Scientist: The target is Stage II sporulation protein AA, the anti-sigma F factor antagonist from Clostridiaceae. Its site is largely helical, with hydrophobic side chains among polar and charged ones.

The target sequence is: MNYIIQEKQLTFYLAQNPTATNVNTFLQYMYQVLDSKELINEVIIDFDEVQYVDSTGITFLIGLYRHLARGDRKMRITNAKKEIMDLFEIVNLTELFQVNK

The starting minibinder, of 81 residues, is: SDDSSDDDEEILIKKMAKAFDLVIAIKKSGKNREEKIKELERYIKEIEEMSKKMSPEIQEDAKEVLKLLRKLLEQLKEEEN

Structure prediction before any mutation:
Amino acid sequence: MNYIIQEKQLTFYLAQNPTATNVNTFLQYMYQVLDSKELINEVIIDFDEVQYVDSTGITFLIGLYRHLARGDRKMRITNAKKEIMDLFEIVNLTELFQVNK
Amino acid sequence: SDDSSDDDEEILIKKMAKAFDLVIAIKKSGKNREEKIKELERYIKEIEEMSKKMSPEIQEDAKEVLKLLRKLLEQLKEEEN
Repeated sequence: MNYIIQEKQLTFYLAQNPTATNVNTFLQYMYQVLDSKELINEVIIDFDEVQYVDSTGITFLIGLYRHLARGDRKMRITNAKKEIMDLFEIVNLTELFQVNK
Repeated sequence: SDDSSDDDEEILIKKMAKAFDLVIAIKKSGKNREEKIKELERYIKEIEEMSKKMSPEIQEDAKEVLKLLRKLLEQLKEEEN
């Protein structure tokens, strides 16, 4: 997973699908990176390489959102494919995660 | 069994994941809809009760998840009408 910082915005580029097998590793890495970046106030999760998200992945994303919100950081998802966007709509998370906005 | 190495937070997260699996299954297929709605109601109750035993931070996270799940449950019941 790569990231880029532009001013106060950090973008994580997911290289693997967020699923039960890897979300803890993703979370640990993201927190480690963010803990050293006090000036970041918006985190973008890029889904361009993501083909599938399971329900554990959904729970992880909610947990990440809440963690960022406690630090006054915004979160949004970009480049989600149609199938992923449809999933977020099914569980009413499109607005919370500002998907593809 | 009583295993002090068990992570109650991990168990809570798995229950939340199961609840989302039920929502997705109900919306994508009508198979066993009433049974799945009852099961979702049970998971929502279990999540609420288990979250009360957690740290204040986890309780707040669980409240957000419960708010979402309850809204989804209401929508699923209305769509059957």

How do they meet?

Colleague: The binder's first helix lies against target Ser55, Thr59 and a hydrophobic patch of Ile58, Ile62, Leu87, Ile90 and Val91. Its third helix runs from target Arg70 and Arg66 to the loop residue Asn92. All structures and binding effects here are computed, not measured. Each variant is compared with the parent, the best design so far.

Scientist: What happens with glycine in place of Asp21, in the binder's first helix?

Colleague: Predicted affinity is about the same, so the parent stays. Asp21 hydrogen bonds to target Ser55, which glycine only grazes. That side-chain bond appears to contribute little overall.

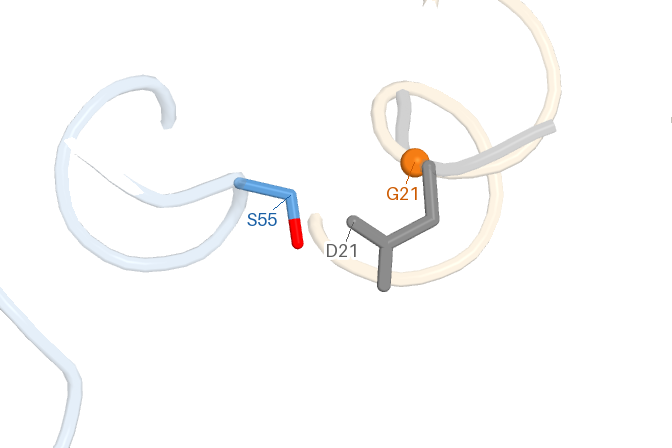
Glycine in place of binder Asp21 beside target Ser55, with the old side chain gray, the new residue orange and the target's residues blue. Only one of the repeated predictions is pictured each time, with dashes for its possible hydrogen bonds; the description keeps to bonds found in a majority of the models.

Scientist: And proline in place of Lys28, further along that helix?

Colleague: That is a predicted loss. Lysine rests against target Ile90, while proline makes no lasting contact with the target. Proline also lacks the backbone NH used in helical hydrogen bonds, so it may disturb the helix.

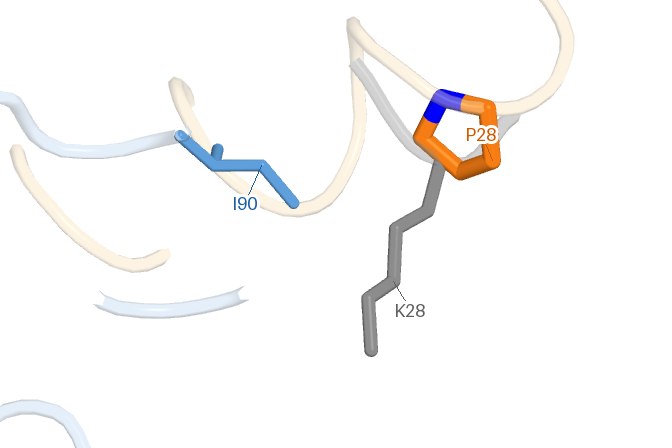
Proline in place of binder Lys28, with target Ile90.

Scientist: What about serine in place of Phe20, also in the first helix?

Colleague: The predicted loss is large. Phenylalanine nestles against target Ile58, Ile62 and Val91, whereas the serine variant cannot be placed reliably on the target. A small polar side chain presumably cannot cover that hydrophobic surface.

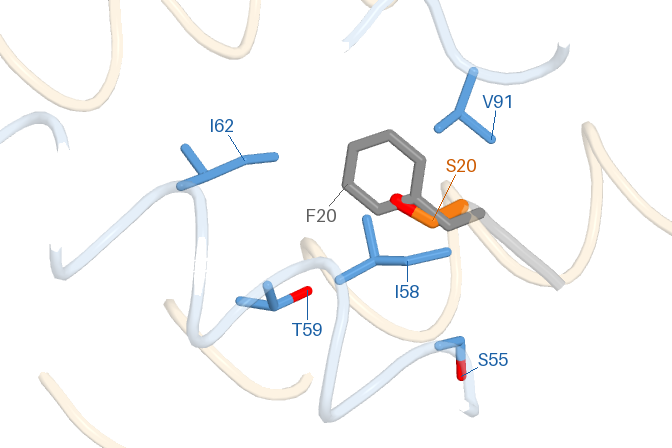
Serine in place of binder Phe20, with target Ile58, Ile62 and Val91.

Scientist: Near the binder's amino terminus, how does asparagine in place of Asp2 fare?

Colleague: Predicted binding is essentially unchanged, and the edit is not kept. Neither residue stays in touch with the target, so this charge probably matters little to the interface.

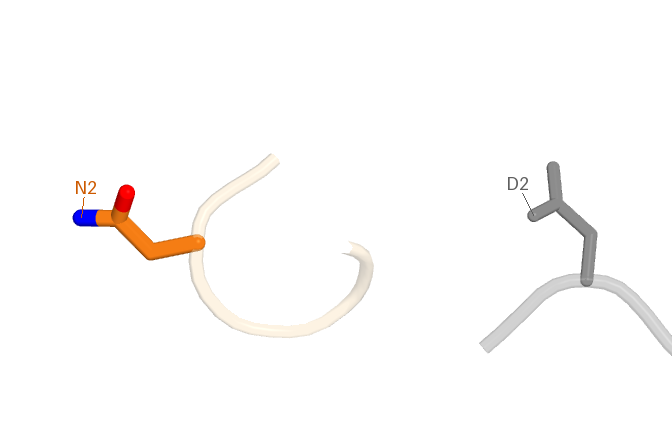
Asparagine in place of binder Asp2, with the old binder overlaid on the new pose and no target residue near enough to draw.

Scientist: Back at Phe20, what does valine in its place do?

Colleague: It is predicted to diminish binding. Valine touches target Ser55 and Ile58 but misses Ile62 and Val91, which the ring reaches. The loss is milder than with serine, suggesting that both hydrophobicity and reach count here.

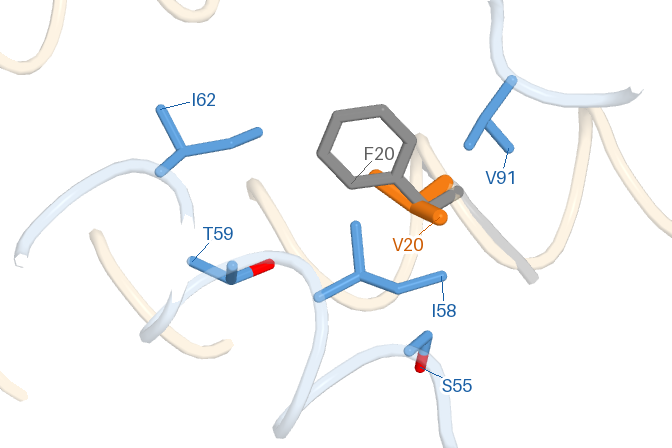
Valine in place of binder Phe20, with target Ser55, Ile58, Ile62 and Val91.

Scientist: How about isoleucine in place of Ala17, a turn earlier?

Colleague: That gives a predicted gain, and this variant becomes the parent. Alanine contacts only target Ser55. Isoleucine keeps that packing and the backbone hydrogen bond, and extends to target Thr56 and Thr59, although binder Met16 loses its contact with Thr59. Threonine carries a methyl group, so this polar-looking surface plausibly offers a larger aliphatic side chain something to lean on.

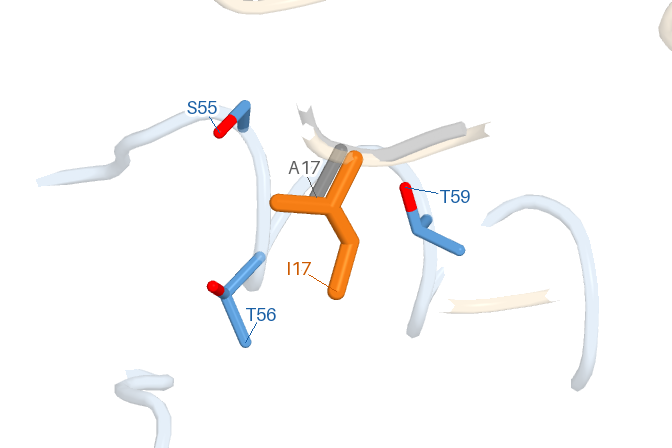
Isoleucine in place of binder Ala17, with target Ser55, Thr56 and Thr59.

Scientist: And tyrosine in place of that Ile17?

Colleague: Predicted affinity is much lower, so isoleucine stays. Tyrosine meets the same target residues and retains the backbone bond. Elsewhere, binder Phe20 and Ile24 both lose target Val91, and binder Glu64 loses target Leu96, while binder Lys28 and Leu68 pick up target Ile90 and Leu93, respectively. The bulky ring may shift the binder into a poorer fit.

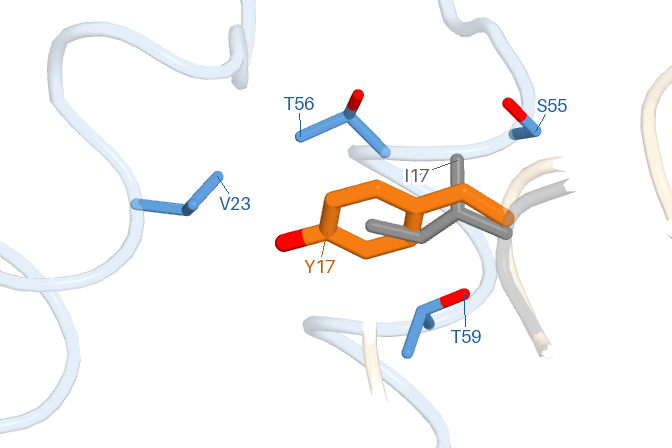
Tyrosine in place of binder Ile17, with target Val23, Ser55, Thr56 and Thr59.

Scientist: In the binder's third helix, what comes of methionine in place of Leu72?

Colleague: It underperforms in silico. Leucine lies against target Val91 and Asn92, and methionine keeps only Val91. Binder Gln75 also loses its hydrogen bond to Asn92, though binder Leu68 gains target Leu96. A looser hold on the target loop may be the cost.

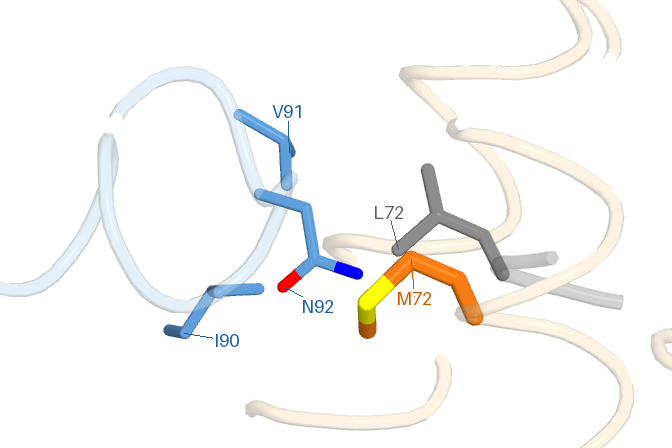
Methionine in place of binder Leu72, with target Ile90, Val91 and Asn92.

Scientist: What about valine in place of Lys27, in the first helix?

Colleague: It is about level with the parent in silico, and lysine remains. Both side chains sit against target Ile90, so that contact seems not to need a positive charge.

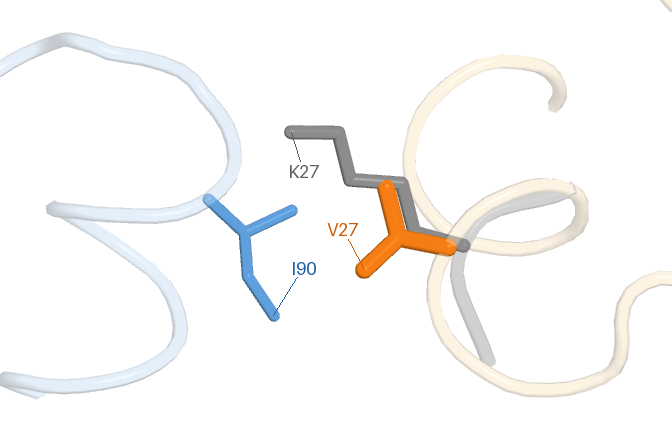
Valine in place of binder Lys27, with target Ile90.

Scientist: How does aspartate in place of Glu64, in the third helix, turn out?

Colleague: Predicted affinity is lower. Glutamate touches target Arg66 and Leu96. Aspartate stays against Arg66 and forms a salt bridge with it, but gives up Leu96. Glutamate's extra methylene apparently provides reach that is worth more here than the new charge pair.

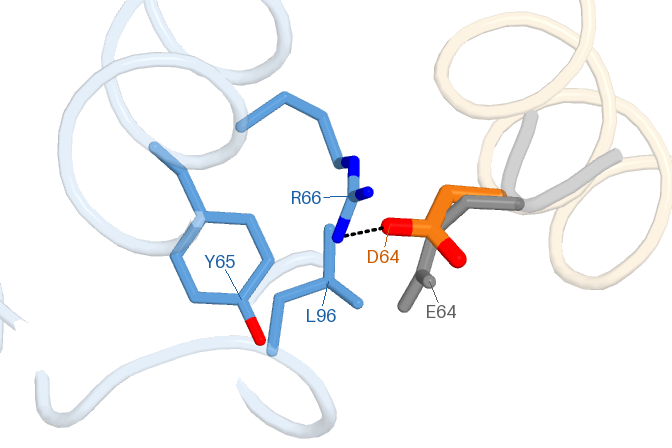
Aspartate in place of binder Glu64, with target Tyr65, Arg66 and Leu96.

Scientist: And tyrosine in place of Ile13, in the first helix?

Colleague: The edit is predicted to diminish binding. Tyrosine settles against target Thr59, which isoleucine only brushes in this parent, but binder Glu57 loses its salt bridge to target Arg70. That loss may outweigh the added local packing.

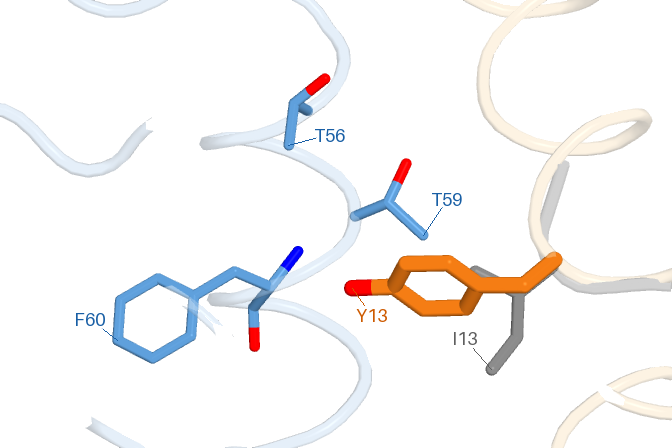
Tyrosine in place of binder Ile13, with target Thr56, Thr59 and Phe60.

Scientist: What does phenylalanine in place of the binder's Asp21 do?

Colleague: It brings a large predicted loss. Aspartate hydrogen bonds to target Ser55, but with phenylalanine no dependable bound arrangement emerges. Since glycine is tolerated, the missing bond is an unlikely explanation. More probably, there is too little room for a ring.

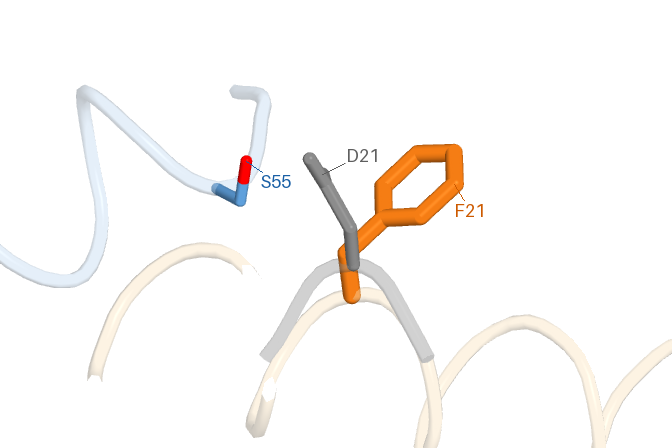
Phenylalanine in place of binder Asp21, with target Ser55.

Scientist: How about leucine in place of the binder's Lys27?

Colleague: This variant underperforms badly in silico. Leucine contacts target Ile90 just as lysine does, while binder Ile17 loses target Thr56 and binder Leu72 loses target Asn92. Valine's neutral result argues against blaming the lost charge. Leucine's shape may unsettle the wider fit, but the local contact does not explain so large a drop.

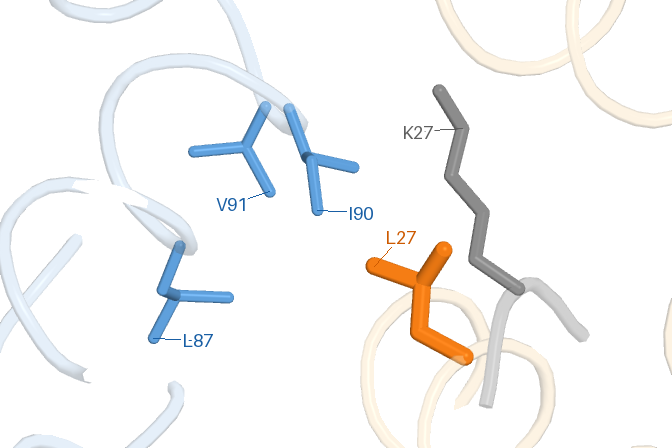
Leucine in place of binder Lys27, with target Leu87, Ile90 and Val91.

Scientist: In the third helix, what follows from tyrosine in place of Glu60?

Colleague: Predicted affinity is far lower. Glutamate hardly reaches target Arg66, and tyrosine lies against it, so the contacts alone do not account for this. Removing a negative charge near an arginine is one possible cause.

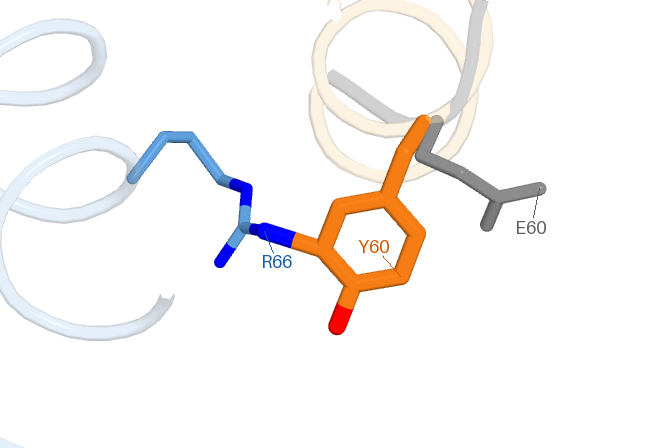
Tyrosine in place of binder Glu60, with target Arg66.

Scientist: And isoleucine in place of Leu68, in the same helix?

Colleague: The result is a predicted loss. The side chain trades target Asn92 for Leu96, and binder Gln75 loses its hydrogen bond to Asn92. Moving the branch closer to the backbone seems to loosen the same loop contacts that methionine at binder position 72 disturbs.

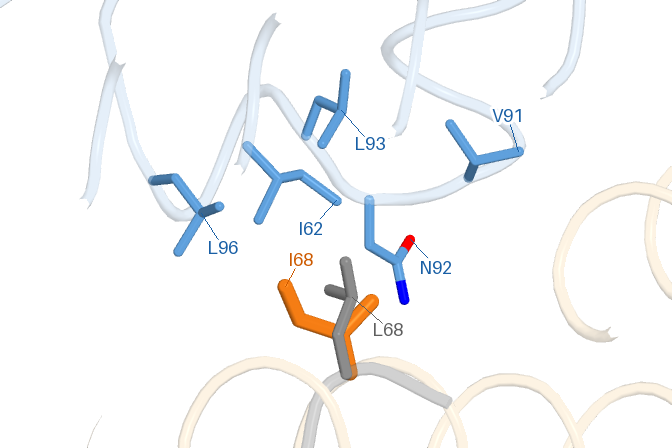
Isoleucine in place of binder Leu68, with target Ile62, Asn92, Leu93 and Leu96.

Scientist: What about glutamine in place of Asp61, also in the third helix?

Colleague: It outperforms the parent in silico and replaces it, carrying Ile17 along. Aspartate forms salt bridges with target Arg66 and Arg70. Glutamine instead hydrogen bonds to the backbone of target Thr59 and lies over Gly63, where the absence of a side chain probably lets the longer amide approach.

Elsewhere, binder Met16 regains target Thr59, and binder Asp21 adds a backbone hydrogen bond to target Ser55. Binder Glu57 exchanges its packing and salt bridge with target Arg70 for a hydrogen bond to His67, while binder Lys71 loses target Glu95. The benefit may come from this wider resettling as well as glutamine's own bond.

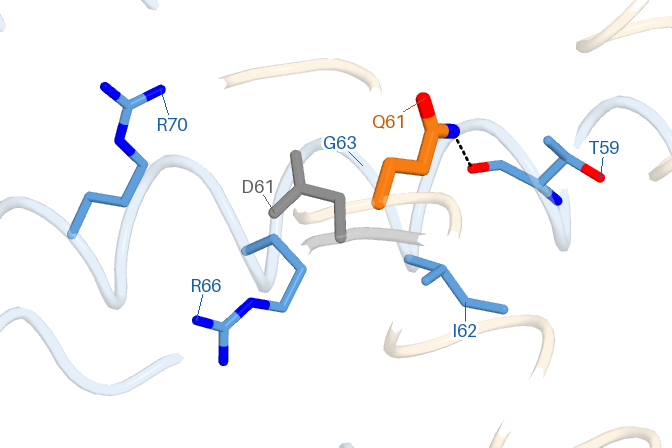
Glutamine in place of binder Asp61, with target Thr59, Gly63, Arg66 and Arg70.

Scientist: Next door, how does aspartate in place of Glu60 fare?

Colleague: It is predicted to boost binding, making this variant the parent. With Gln61 present, Glu60 has a salt bridge to target Arg66. Aspartate rests against Arg66 and pairs with both it and Arg70. Binder Glu57 also leaves target His67 and recovers its packing and salt bridge with Arg70. The shorter acid seems well placed to take over the pairings Asp61 once made, and a preference for negative charge fits the tyrosine result too.

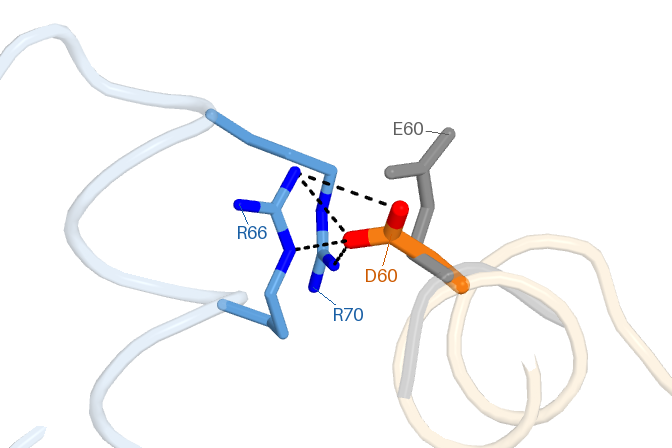
Aspartate in place of binder Glu60, with target Arg66 and Arg70.

Scientist: And arginine in place of Lys28, in the first helix?

Colleague: There is no appreciable predicted change, so the parent stays. Arginine leans on target Ile90, which lysine now only skims, but that added contact apparently brings little.

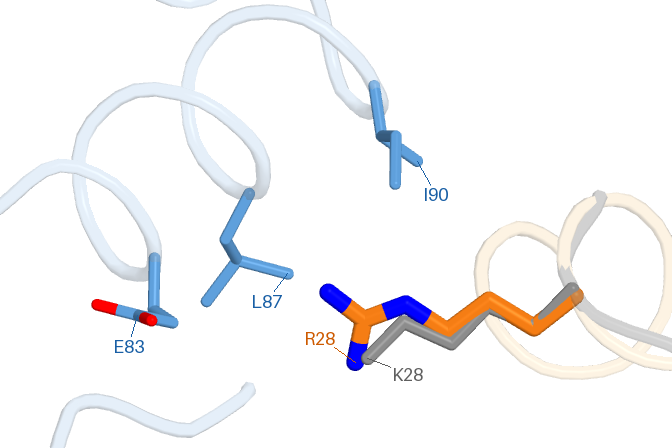
Arginine in place of binder Lys28, with target Glu83, Leu87 and Ile90.

Scientist: Which design comes out best overall?

Colleague: The one with isoleucine in place of Ala17, aspartate in place of Glu60 and glutamine in place of Asp61. Its predicted affinity is much higher than the starting design's, and its interface is modelled with confidence.

Its sequence is: SDDSSDDDEEILIKKMIKAFDLVIAIKKSGKNREEKIKELERYIKEIEEMSKKMSPEIQDQAKEVLKLLRKLLEQLKEEEN

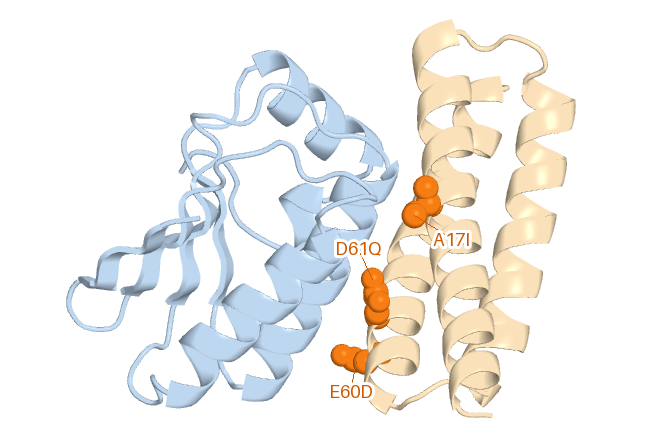
The whole final complex, with the target pale blue, the binder pale orange and the changed side chains, Ile17, Asp60 and Gln61, as orange spheres.

Scientist: So what does this target want from a binder?

Colleague: On the binder's first helix, the predictions favor a large hydrophobic side chain, Phe20, spanning target Ile58, Ile62 and Val91, and a medium aliphatic one, Ile17, against target Ser55, Thr56 and Thr59. Binder Met16 and Ile24 extend this surface, though no variant tests them.

On the third helix, they favor a short acid, Asp60, by target Arg66 and Arg70, and an amide, Gln61, reaching the target backbone at Thr59. Binder position 64 prefers the longer glutamate, which reaches target Leu96. Leucines at binder positions 68 and 72 appear to support Gln75's hydrogen bond to target Asn92.

The predictions argue against shrinking binder Phe20, putting aromatic rings at binder positions 13, 17, 21 or 60, or using leucine at 27 or proline at 28. Even conservative edits need judging in place, since shortening glutamate to aspartate is a predicted gain at binder position 60 and a predicted loss at 64.